Biochemist: This site interleaves acidic and basic side chains across helices, strands and loops, with little hydrophobic surface. How does an antibody grip something so well suited to water? The target is a STAS domain-containing protein from Geodermatophilus.

Target sequence: MLHTHDRALVATLDRSAGTIRVSGHLTSLGADLVRGTADQLRSDGHLRVTLDVRGVRAADDEGWAVLRELHRDFRRDGGELLIRG

Starting antibody Fv, numbered sequentially along each chain: VH: DVQLQESGPSLVKPSQTLSLTCSVTGDSVSFKRLSWIRKFPGNRLEYMGYVDHKGNAHYNPSLKSRISITRDTSKNQYYLDLNSVTTEDTATYYCANGLGRYWGQGTLVTVSA VL: DIVLTQSPATLSVTPGNSVSLSCRASQSINENLHWYQQKSHESPRLLIKFASESESGIPSRFSGSGSGTDFTLSINSVETEDFGMYFCQQVKNKIFTFGGGTKLEIK

Computed backbone of the complex, before any changes:
């Protein structure tokens, strides 16, 4: 019943601001894409990465769990993940 | 309960290498990004560089090929090497986490003959 | 290179009065600016992160404002424990440069 392309997570990256804007469906797979993108922004030197989730239409427990883990890992690693809801 | 502590020599001769260690203790927190900063006489701060979460080092261009920053995350230790020092390298050296929330106490290193 | 210019270099104030410290960046850094206090023989203490966010445990008389190139640290009703050096630090680029500092001293 679900169309994968209709439920995919879409991410827009603003490298200068260190911001990731996401829309669509936040699954564990989509959240892993966000993790990889956020990791790239840290490698670019951003101390804080902003993740804007206001465009997420649907999310499952596994997707949210990945984001919570990522938030915890950023703080542990001396950075900061700011989630804008 | 997170503490950072710098250690190493307090006196180094010109042309030698200054080598410092930052030890991180407390809780189970392991800092992956750690910065080295120094304060010169006259209260000027200089950001020397950092090692990032992947272990890559990034250096202030003013220090260029003289500086090396490394880490051993299994020991929660971070290292600073500054080659070919002169008296202008006399400063108090600090390590700090990426956010700047935790700083070591600082260690004064004097470079003189 | 991002250059931070702090002014004034020295600020004399009577306890109880309020002051503002300025930090100007040579190019836009958005909100990527930290403020530190450093008293004699102590390590720097983070006061304000990301231009306006107070660090945990910092007295409410300290506040930060600004974005882009112009930033202000405000201290309402200065107390005797507040005297010392104040530094801004840009945290936009990989090498997080510092301003030259403002010395806050008793008038």
């Amino acid at each position: 019943m679900l169309h994968t392309h209709d439920r995919a997570l879409v991410a827009t990256l603003d490298r200068s601001a260190g911001t990731i804007r996401v829309s669509g469906h936040l699954t564990s797979l989509g959240a892993d894409l966000v993790r990889g993108t956020a990791d790239q922004l840290r490698s670019d030197g951003h101390l804080r990465v902003t993740l804007d989730v206001r465009g997420v239409r649907a999310a499952d427990d596994e997707g949210w769990a990945v984001l919570r883990e990522l938030h915890r890992d950023f703080r542990r690693d001396g950075g900061e993940l700011l989630i804008r809801g | 309960d997170v503490q950072l502590q710098e250690s190493g020599p307090s006196l180094v001769k010109p042309s030698q290498t200054l080598s410092l260690t930052c030890s991180v203790t407390g809780d189970s927190v392991s800092f992956k990004r750690l910065s080295w900063i120094r304060k010169f006489p006259g209260n000027r701060l200089e950001y020397m560089g950092y090692v990032d979460h992947k272990g890559n080092a990034h250096y202030n261009p003013s220090l260029k090929s003289r500086i090396s920053i490394t880490r051993d995350t299994s020991k929660n230790q971070y290292y600073l090497d500054l080659n070919s020092v002169t008296t202008e390298d006399t400063a108090t050296y600090y390590c700090a986490n990426g956010l700047g929330r935790y700083w070591g106490q600082g260690t004064l290193v004097t470079v003189s003959a | 290179d991002i250059v931070l210019t702090q002014s004034p270099a020295t600020l004399s104030v009577t306890p109880g009065n309020s002051v503002s410290l300025s930090c100007r960046a040579s190019q836009s850094i958005n909100e990527n600016l930290h403020w530190y206090q450093q008293k004699s023989h102590e390590s720097p203490r983070l006061l304000i992160k990301f231009a306006s966010e107070s660090e945990s445990g910092i007295p409410s008389r300290f506040s930060g404002s600004g974005s882009g190139t112009d930033f202000t640290l405000s201290i309402n009703s200065v107390e005797t424990e507040d005297f010392g050096m104040y530094f801004c630090q840009q945290v936009k680029n990989k090498i997080f440069t510092f301003g030259g500092g403002t010395k806050l001293e008793i008038k």

Structural biologist: Every structure and outcome here is computed, and no affinity is measured. Each variant is compared with its parent, the best design up to that point.

Biochemist: VH Lys54 forms a salt bridge with target Asp39 and hydrogen-bonds to Ser43, while VL Phe50 rests against target Arg48. Would VH lysine 54 to glycine, with VL phenylalanine 50 to tryptophan, compromise the hold?

Structural biologist: Yes, severely, the prediction says. No reliable pose emerges, so neither the lost charge nor the larger ring can be singled out.

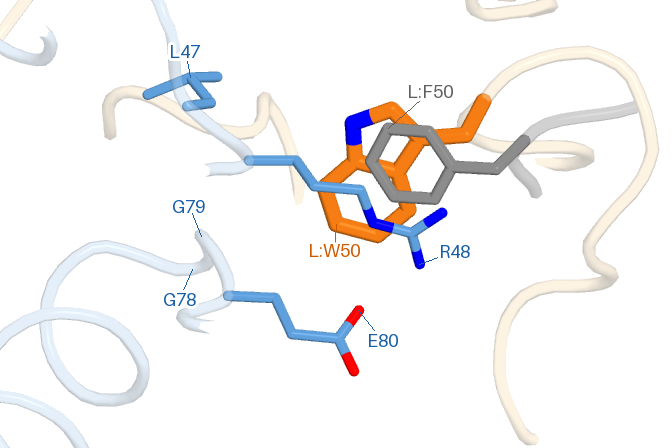
VL phenylalanine 50 to tryptophan near target Leu47, Arg48 and Glu80, with the old side chain gray, the new one orange and target residues blue. The close-ups each come from a single predicted structure, whose polar contacts are dashed; the text goes by what most predictions agree on, which may be fewer bonds.

Biochemist: VH Arg33 grazes target Gly45 and Asp77, and VH Gly98 grazes Leu47 and Gly78. Is a variant with arginine 33 to tyrosine and glycine 98 to phenylalanine tighter or looser?

Structural biologist: Predicted tighter, and it becomes the parent. Tyr33 lies against target Arg42 and Ser43, hydrogen-bonding to the Ser43 backbone, while Phe98 meets Arg42 and Leu47. The rings plausibly bury leucine and the flat face of arginine, though their contributions are inseparable here.

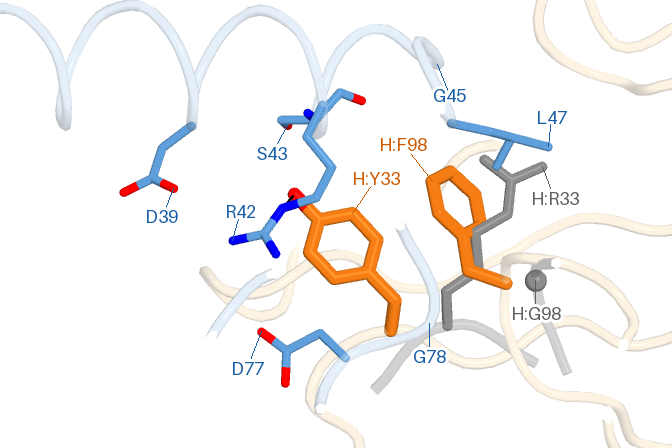
VH arginine 33 to tyrosine and glycine 98 to phenylalanine near target Arg42, Ser43 and Leu47.

Biochemist: VH Phe31 brushes target Arg76 and Asp77; VL Asn32 has no lasting contact. Could VH phenylalanine 31 to lysine, with VL asparagine 32 to aspartate, weaken the interaction?

Structural biologist: Yes, it is expected to. Neither new charge finds a steady partner, so perhaps nothing replaces the ring's light contact.

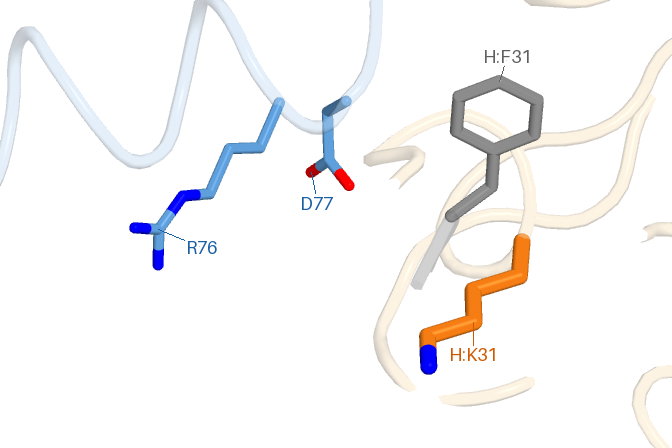
VH phenylalanine 31 to lysine near target Arg76 and Asp77.

Biochemist: Neither VL Asn30 nor VL Asn93 steadily touches the target. Would asparagine 30 to tyrosine and asparagine 93 to glycine compromise the hold?

Structural biologist: Yes, the modelled hold slackens. Tyr30 stays unengaged and Gly93 only skims target Gly45, so the contacts don't explain it.

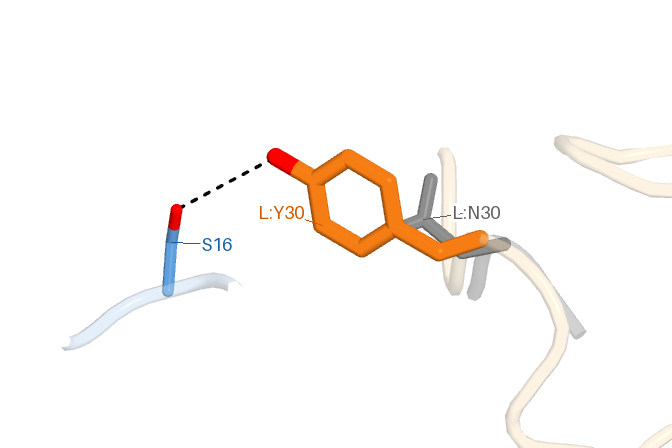
VL asparagine 30 to tyrosine, with target Ser16.

Biochemist: VH Lys32 leans on target Asp77 but sits near the like charge of Arg76. Is lysine 32 to phenylalanine tighter or looser?

Structural biologist: Looser, as computed. The ring hardly reaches Asp77. A flexible cation beside that acid seems worth the nearby repulsion.

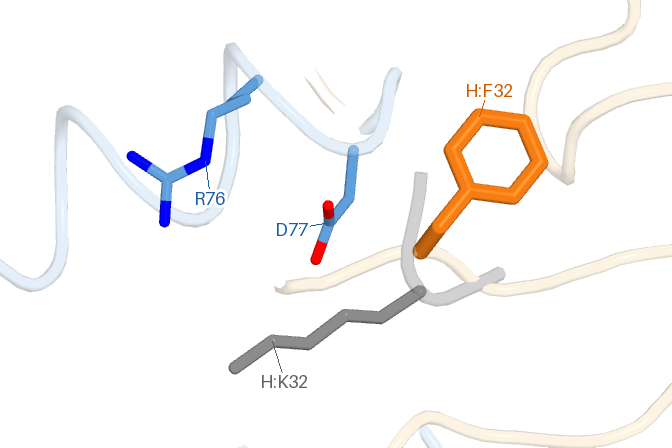
VH lysine 32 to phenylalanine near target Arg76 and Asp77.

Biochemist: VH Tyr50 hydrogen-bonds to the target backbone at Ser43 and Gly45, and VL Val91 touches target Leu47. Could VH tyrosine 50 to arginine, with VL valine 91 to serine, weaken the interaction?

Structural biologist: Yes, the predicted loss is large, with no trustworthy pose. Both substitutions replace nonpolar surface with polar groups, and either could be responsible.

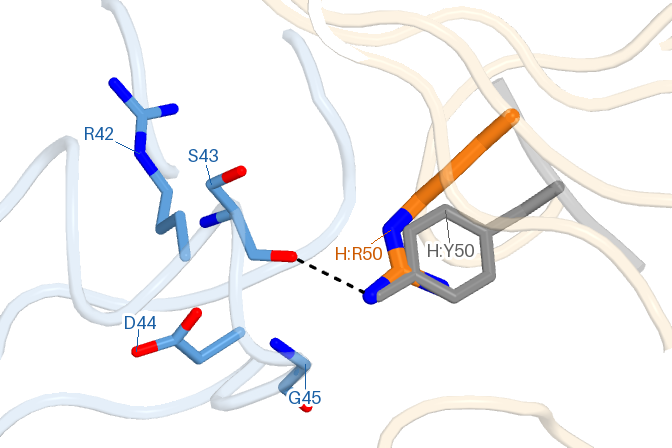
VH tyrosine 50 to arginine near target Ser43 and Gly45.

Biochemist: VH Leu99 contacts target Gly78, sharing a backbone hydrogen bond, and VH Arg101 just reaches target Glu80. Would leucine 99 to glycine and arginine 101 to asparagine compromise the hold?

Structural biologist: Unlikely; the predicted hold tightens greatly, and this is the new parent. Gly99 bonds backbone to backbone with target Asp77, while Asn101 grazes Gly78. VH Tyr33 and Phe98 also close on Asp77, though VL Lys49 loses its salt bridge to Glu80. Together, the smaller residues may let CDR-H3 settle closer.

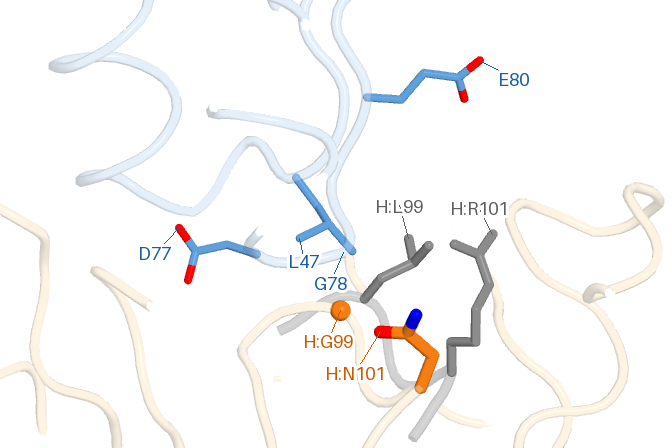
VH leucine 99 to glycine and arginine 101 to asparagine near target Asp77, Gly78 and Glu80.

Biochemist: VH Phe31 still brushes target Arg76 and Asp77. Is phenylalanine 31 to lysine alone tighter or looser?

Structural biologist: Looser in the prediction. Lysine brushes the same residues, but Asp77 loses its hydrogen bond with the VH Lys32 backbone and its contact with VH Phe98. The ring may help position its neighbors.

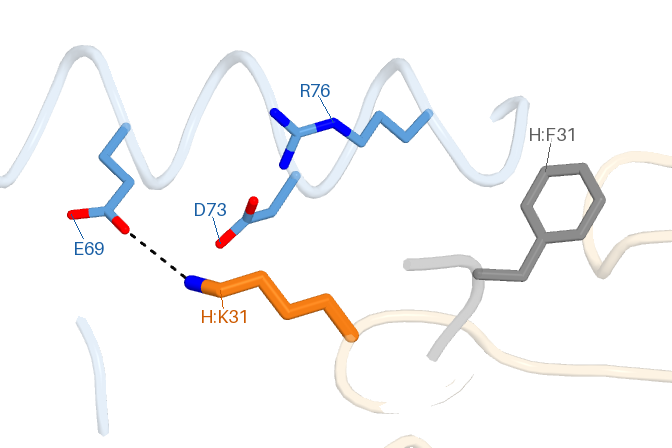
VH phenylalanine 31 to lysine near target Asp73 and Arg76, with the old binder laid onto the new pose.

Biochemist: VH Tyr33 spans target Arg42, Ser43 and Asp77, and both it and VH Tyr50 bond to the Ser43 backbone. Could tyrosine 33 to lysine and tyrosine 50 to valine weaken the interaction?

Structural biologist: Yes, a steep drop is expected. Lys33 bonds to the Arg42 backbone and keeps its own backbone bond to Asp77, but Val50 loses touch. Removing both rings probably leaves the helix end poorly covered.

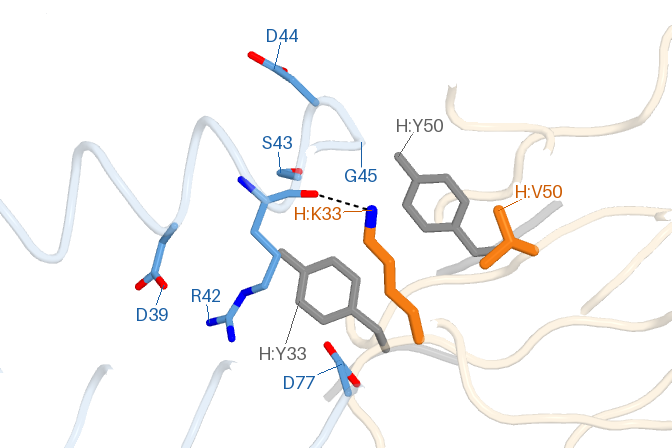
VH tyrosine 33 to lysine and tyrosine 50 to valine near target Arg42, Ser43 and Asp77.

Biochemist: VH Gly99 has its backbone bond to target Asp77; VL Glu53 pairs with target Arg48, close to the like-charged Glu80. Would VH glycine 99 to lysine, with VL glutamate 53 to asparagine, compromise the hold?

Structural biologist: Yes, heavily in the model. Lys99 sits against Gly78, as leucine did, several backbone bonds to Asp77 vanish, and Asn53 has no partner. Crowding, the lost salt bridge or both could explain it.

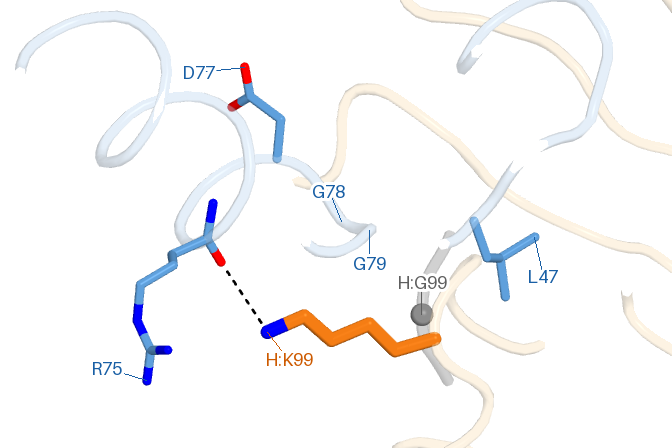
VH glycine 99 to lysine near target Asp77 and Gly78.

Biochemist: Take VH Tyr33 alone, lying across target Arg42, Ser43 and Asp77. Is tyrosine 33 to glycine tighter or looser?

Structural biologist: Computed to be looser. Glycine scarcely meets Asp77, and although VH Lys32 gains a salt bridge with target Asp39, that apparently cannot replace the ring.

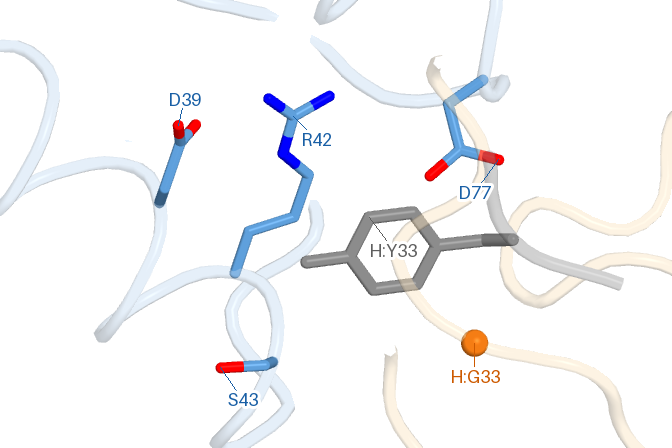
VH tyrosine 33 to glycine near target Asp39, Arg42, Ser43 and Asp77.

Biochemist: VH Tyr50 hydrogen-bonds to the backbone of target Ser43. Could tyrosine 50 to phenylalanine weaken the interaction?

Structural biologist: Unlikely; predicted binding stays similar, and the parent is kept. Phe50 only grazes Ser43, while VH Tyr33 and Asn97 find new hydrogen bonds. The hydroxyl looks dispensable, perhaps because neighbors compensate.

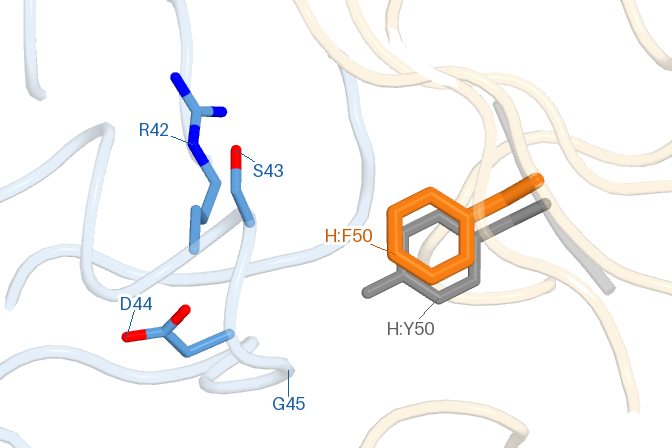
VH tyrosine 50 to phenylalanine near target Ser43 and Gly45.

Biochemist: VL Phe50 covers target Leu47 and Arg48. Would phenylalanine 50 to isoleucine compromise the hold?

Structural biologist: Yes, according to the prediction. Isoleucine keeps only Arg48, and VL His34 also leaves Leu47. A branched chain probably lacks the reach to span both.

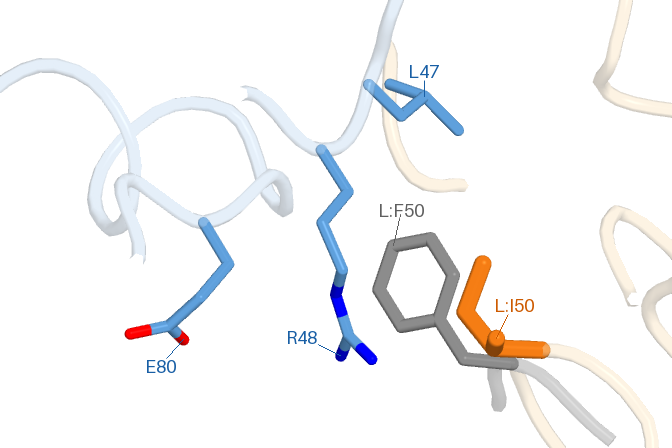
VL phenylalanine 50 to isoleucine near target Leu47 and Arg48.

Biochemist: VH His53 rests on target Asp39, and VH Tyr33 on Arg42, Ser43 and Asp77. Is tyrosine 33 to histidine, with histidine 53 to arginine, tighter or looser?

Structural biologist: Far looser, as modelled. His33 hydrogen-bonds to Asp77 but gives up Ser43. Arg53 forms a salt bridge with Asp39, yet approaches target Arg35 and Arg42, whose repulsion may outweigh it.

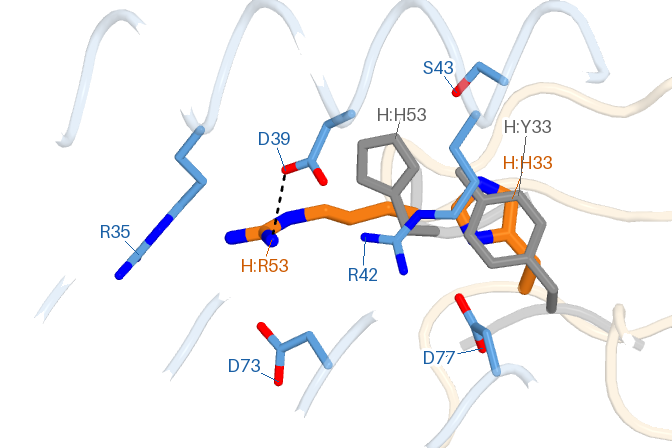
VH tyrosine 33 to histidine and histidine 53 to arginine near target Arg35, Asp39, Arg42 and Asp77.

Biochemist: VH Phe31 skims target Arg76 and Asp77, and VL Val91 touches Leu47. Could VH phenylalanine 31 to arginine, with VL valine 91 to tyrosine, weaken the interaction?

Structural biologist: Yes, weaker binding is predicted. Arg31 pairs with target Asp73 and Tyr91 still meets Leu47, but the VH Lys32 backbone releases Asp77, which may cost more than the salt bridge earns.

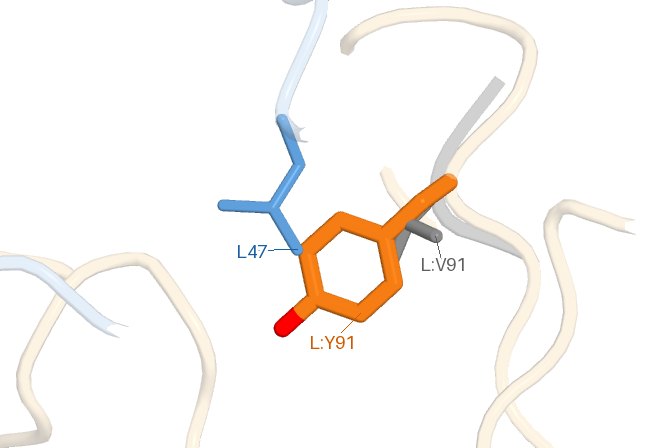
VL valine 91 to tyrosine beside target Leu47.

Biochemist: With VH Phe31 near target Arg76 and Asp77, and VL Phe50 over Leu47 and Arg48, would VH phenylalanine 31 to serine and VL phenylalanine 50 to valine compromise the hold?

Structural biologist: Yes, the computed hold suffers greatly. Ser31 hydrogen-bonds to Asp77, but the VH Lys32 and Tyr33 backbones let go of it, and Val50 misses Leu47. The two losses plausibly add up.

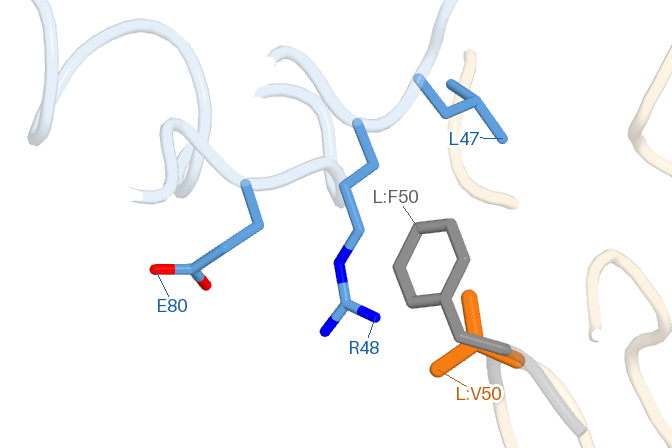
VL phenylalanine 50 to valine near target Leu47 and Arg48.

Biochemist: VL Phe96 lies against target Gly45. Is phenylalanine 96 to histidine tighter or looser?

Structural biologist: Predicted tighter, so it takes over as parent. His96 hydrogen-bonds to the Gly45 backbone, and the backbones of VL Val91, Lys92 and Lys94 gain bonds to target Leu47, His46 and Asp44, respectively. A smaller, polar ring seems to let the two loops pair up.

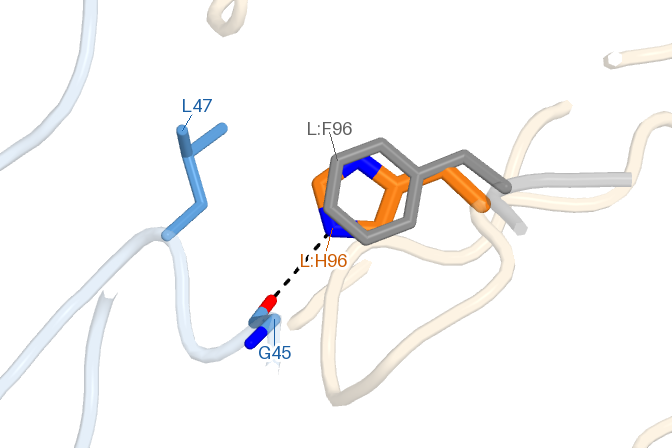
VL phenylalanine 96 to histidine near target Gly45 and Leu47.

Biochemist: VL Lys92 bonds through its backbone to target His46, and VH Tyr33 still spans Arg42, Ser43 and Asp77. Could VH tyrosine 33 to histidine, with VL lysine 92 to leucine, weaken the interaction?

Structural biologist: Yes, the model suggests so. His33 bonds to Arg42 and Asp77 but again leaves Ser43. Leu92 makes only glancing contacts, and the VL Val91 backbone bond to Leu47 disappears. Either substitution could be at fault.

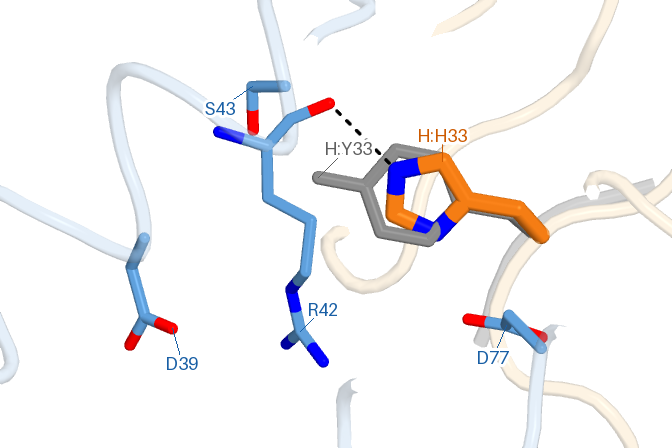
VH tyrosine 33 to histidine near target Arg42, Ser43 and Asp77.

Biochemist: Which design comes out best overall?

Structural biologist: The one carrying VH Tyr33, Phe98, Gly99 and Asn101 with VL His96. It has a confidently modelled interface and is predicted to bind far better than the start.

Its sequence: VH: DVQLQESGPSLVKPSQTLSLTCSVTGDSVSFKYLSWIRKFPGNRLEYMGYVDHKGNAHYNPSLKSRISITRDTSKNQYYLDLNSVTTEDTATYYCANFGGNYWGQGTLVTVSA VL: DIVLTQSPATLSVTPGNSVSLSCRASQSINENLHWYQQKSHESPRLLIKFASESESGIPSRFSGSGSGTDFTLSINSVETEDFGMYFCQQVKNKIHTFGGGTKLEIK

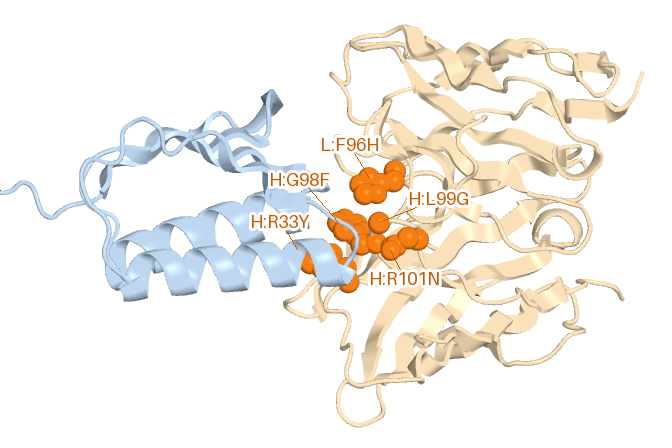
The final complex, with the target pale blue, the binder pale orange and side chains that differ from the start as orange spheres.

Biochemist: So what does this target want?

Structural biologist: The predictions favor aromatic cover and close backbone pairing. Tyrosine at VH 33 and phenylalanine at VH 98 cover target Arg42 and Asp77, while phenylalanine at VL 50 spans Leu47 and Arg48, beside the salt bridge from VL Glu53. Histidine at VL 96 suits the loop from target Asp44 to Leu47. Glycine at VH 99, tested only alongside Asn101, appears to allow a close approach to Asp77. VH 31 prefers phenylalanine, VH 32 prefers lysine, and VH 50 accepts tyrosine or phenylalanine.

They argue against stripping out those rings, putting bulk at VH 99, or adding cations simply to reach an acid, since target arginines lie close by and a new salt bridge may not repay lost packing or backbone bonds.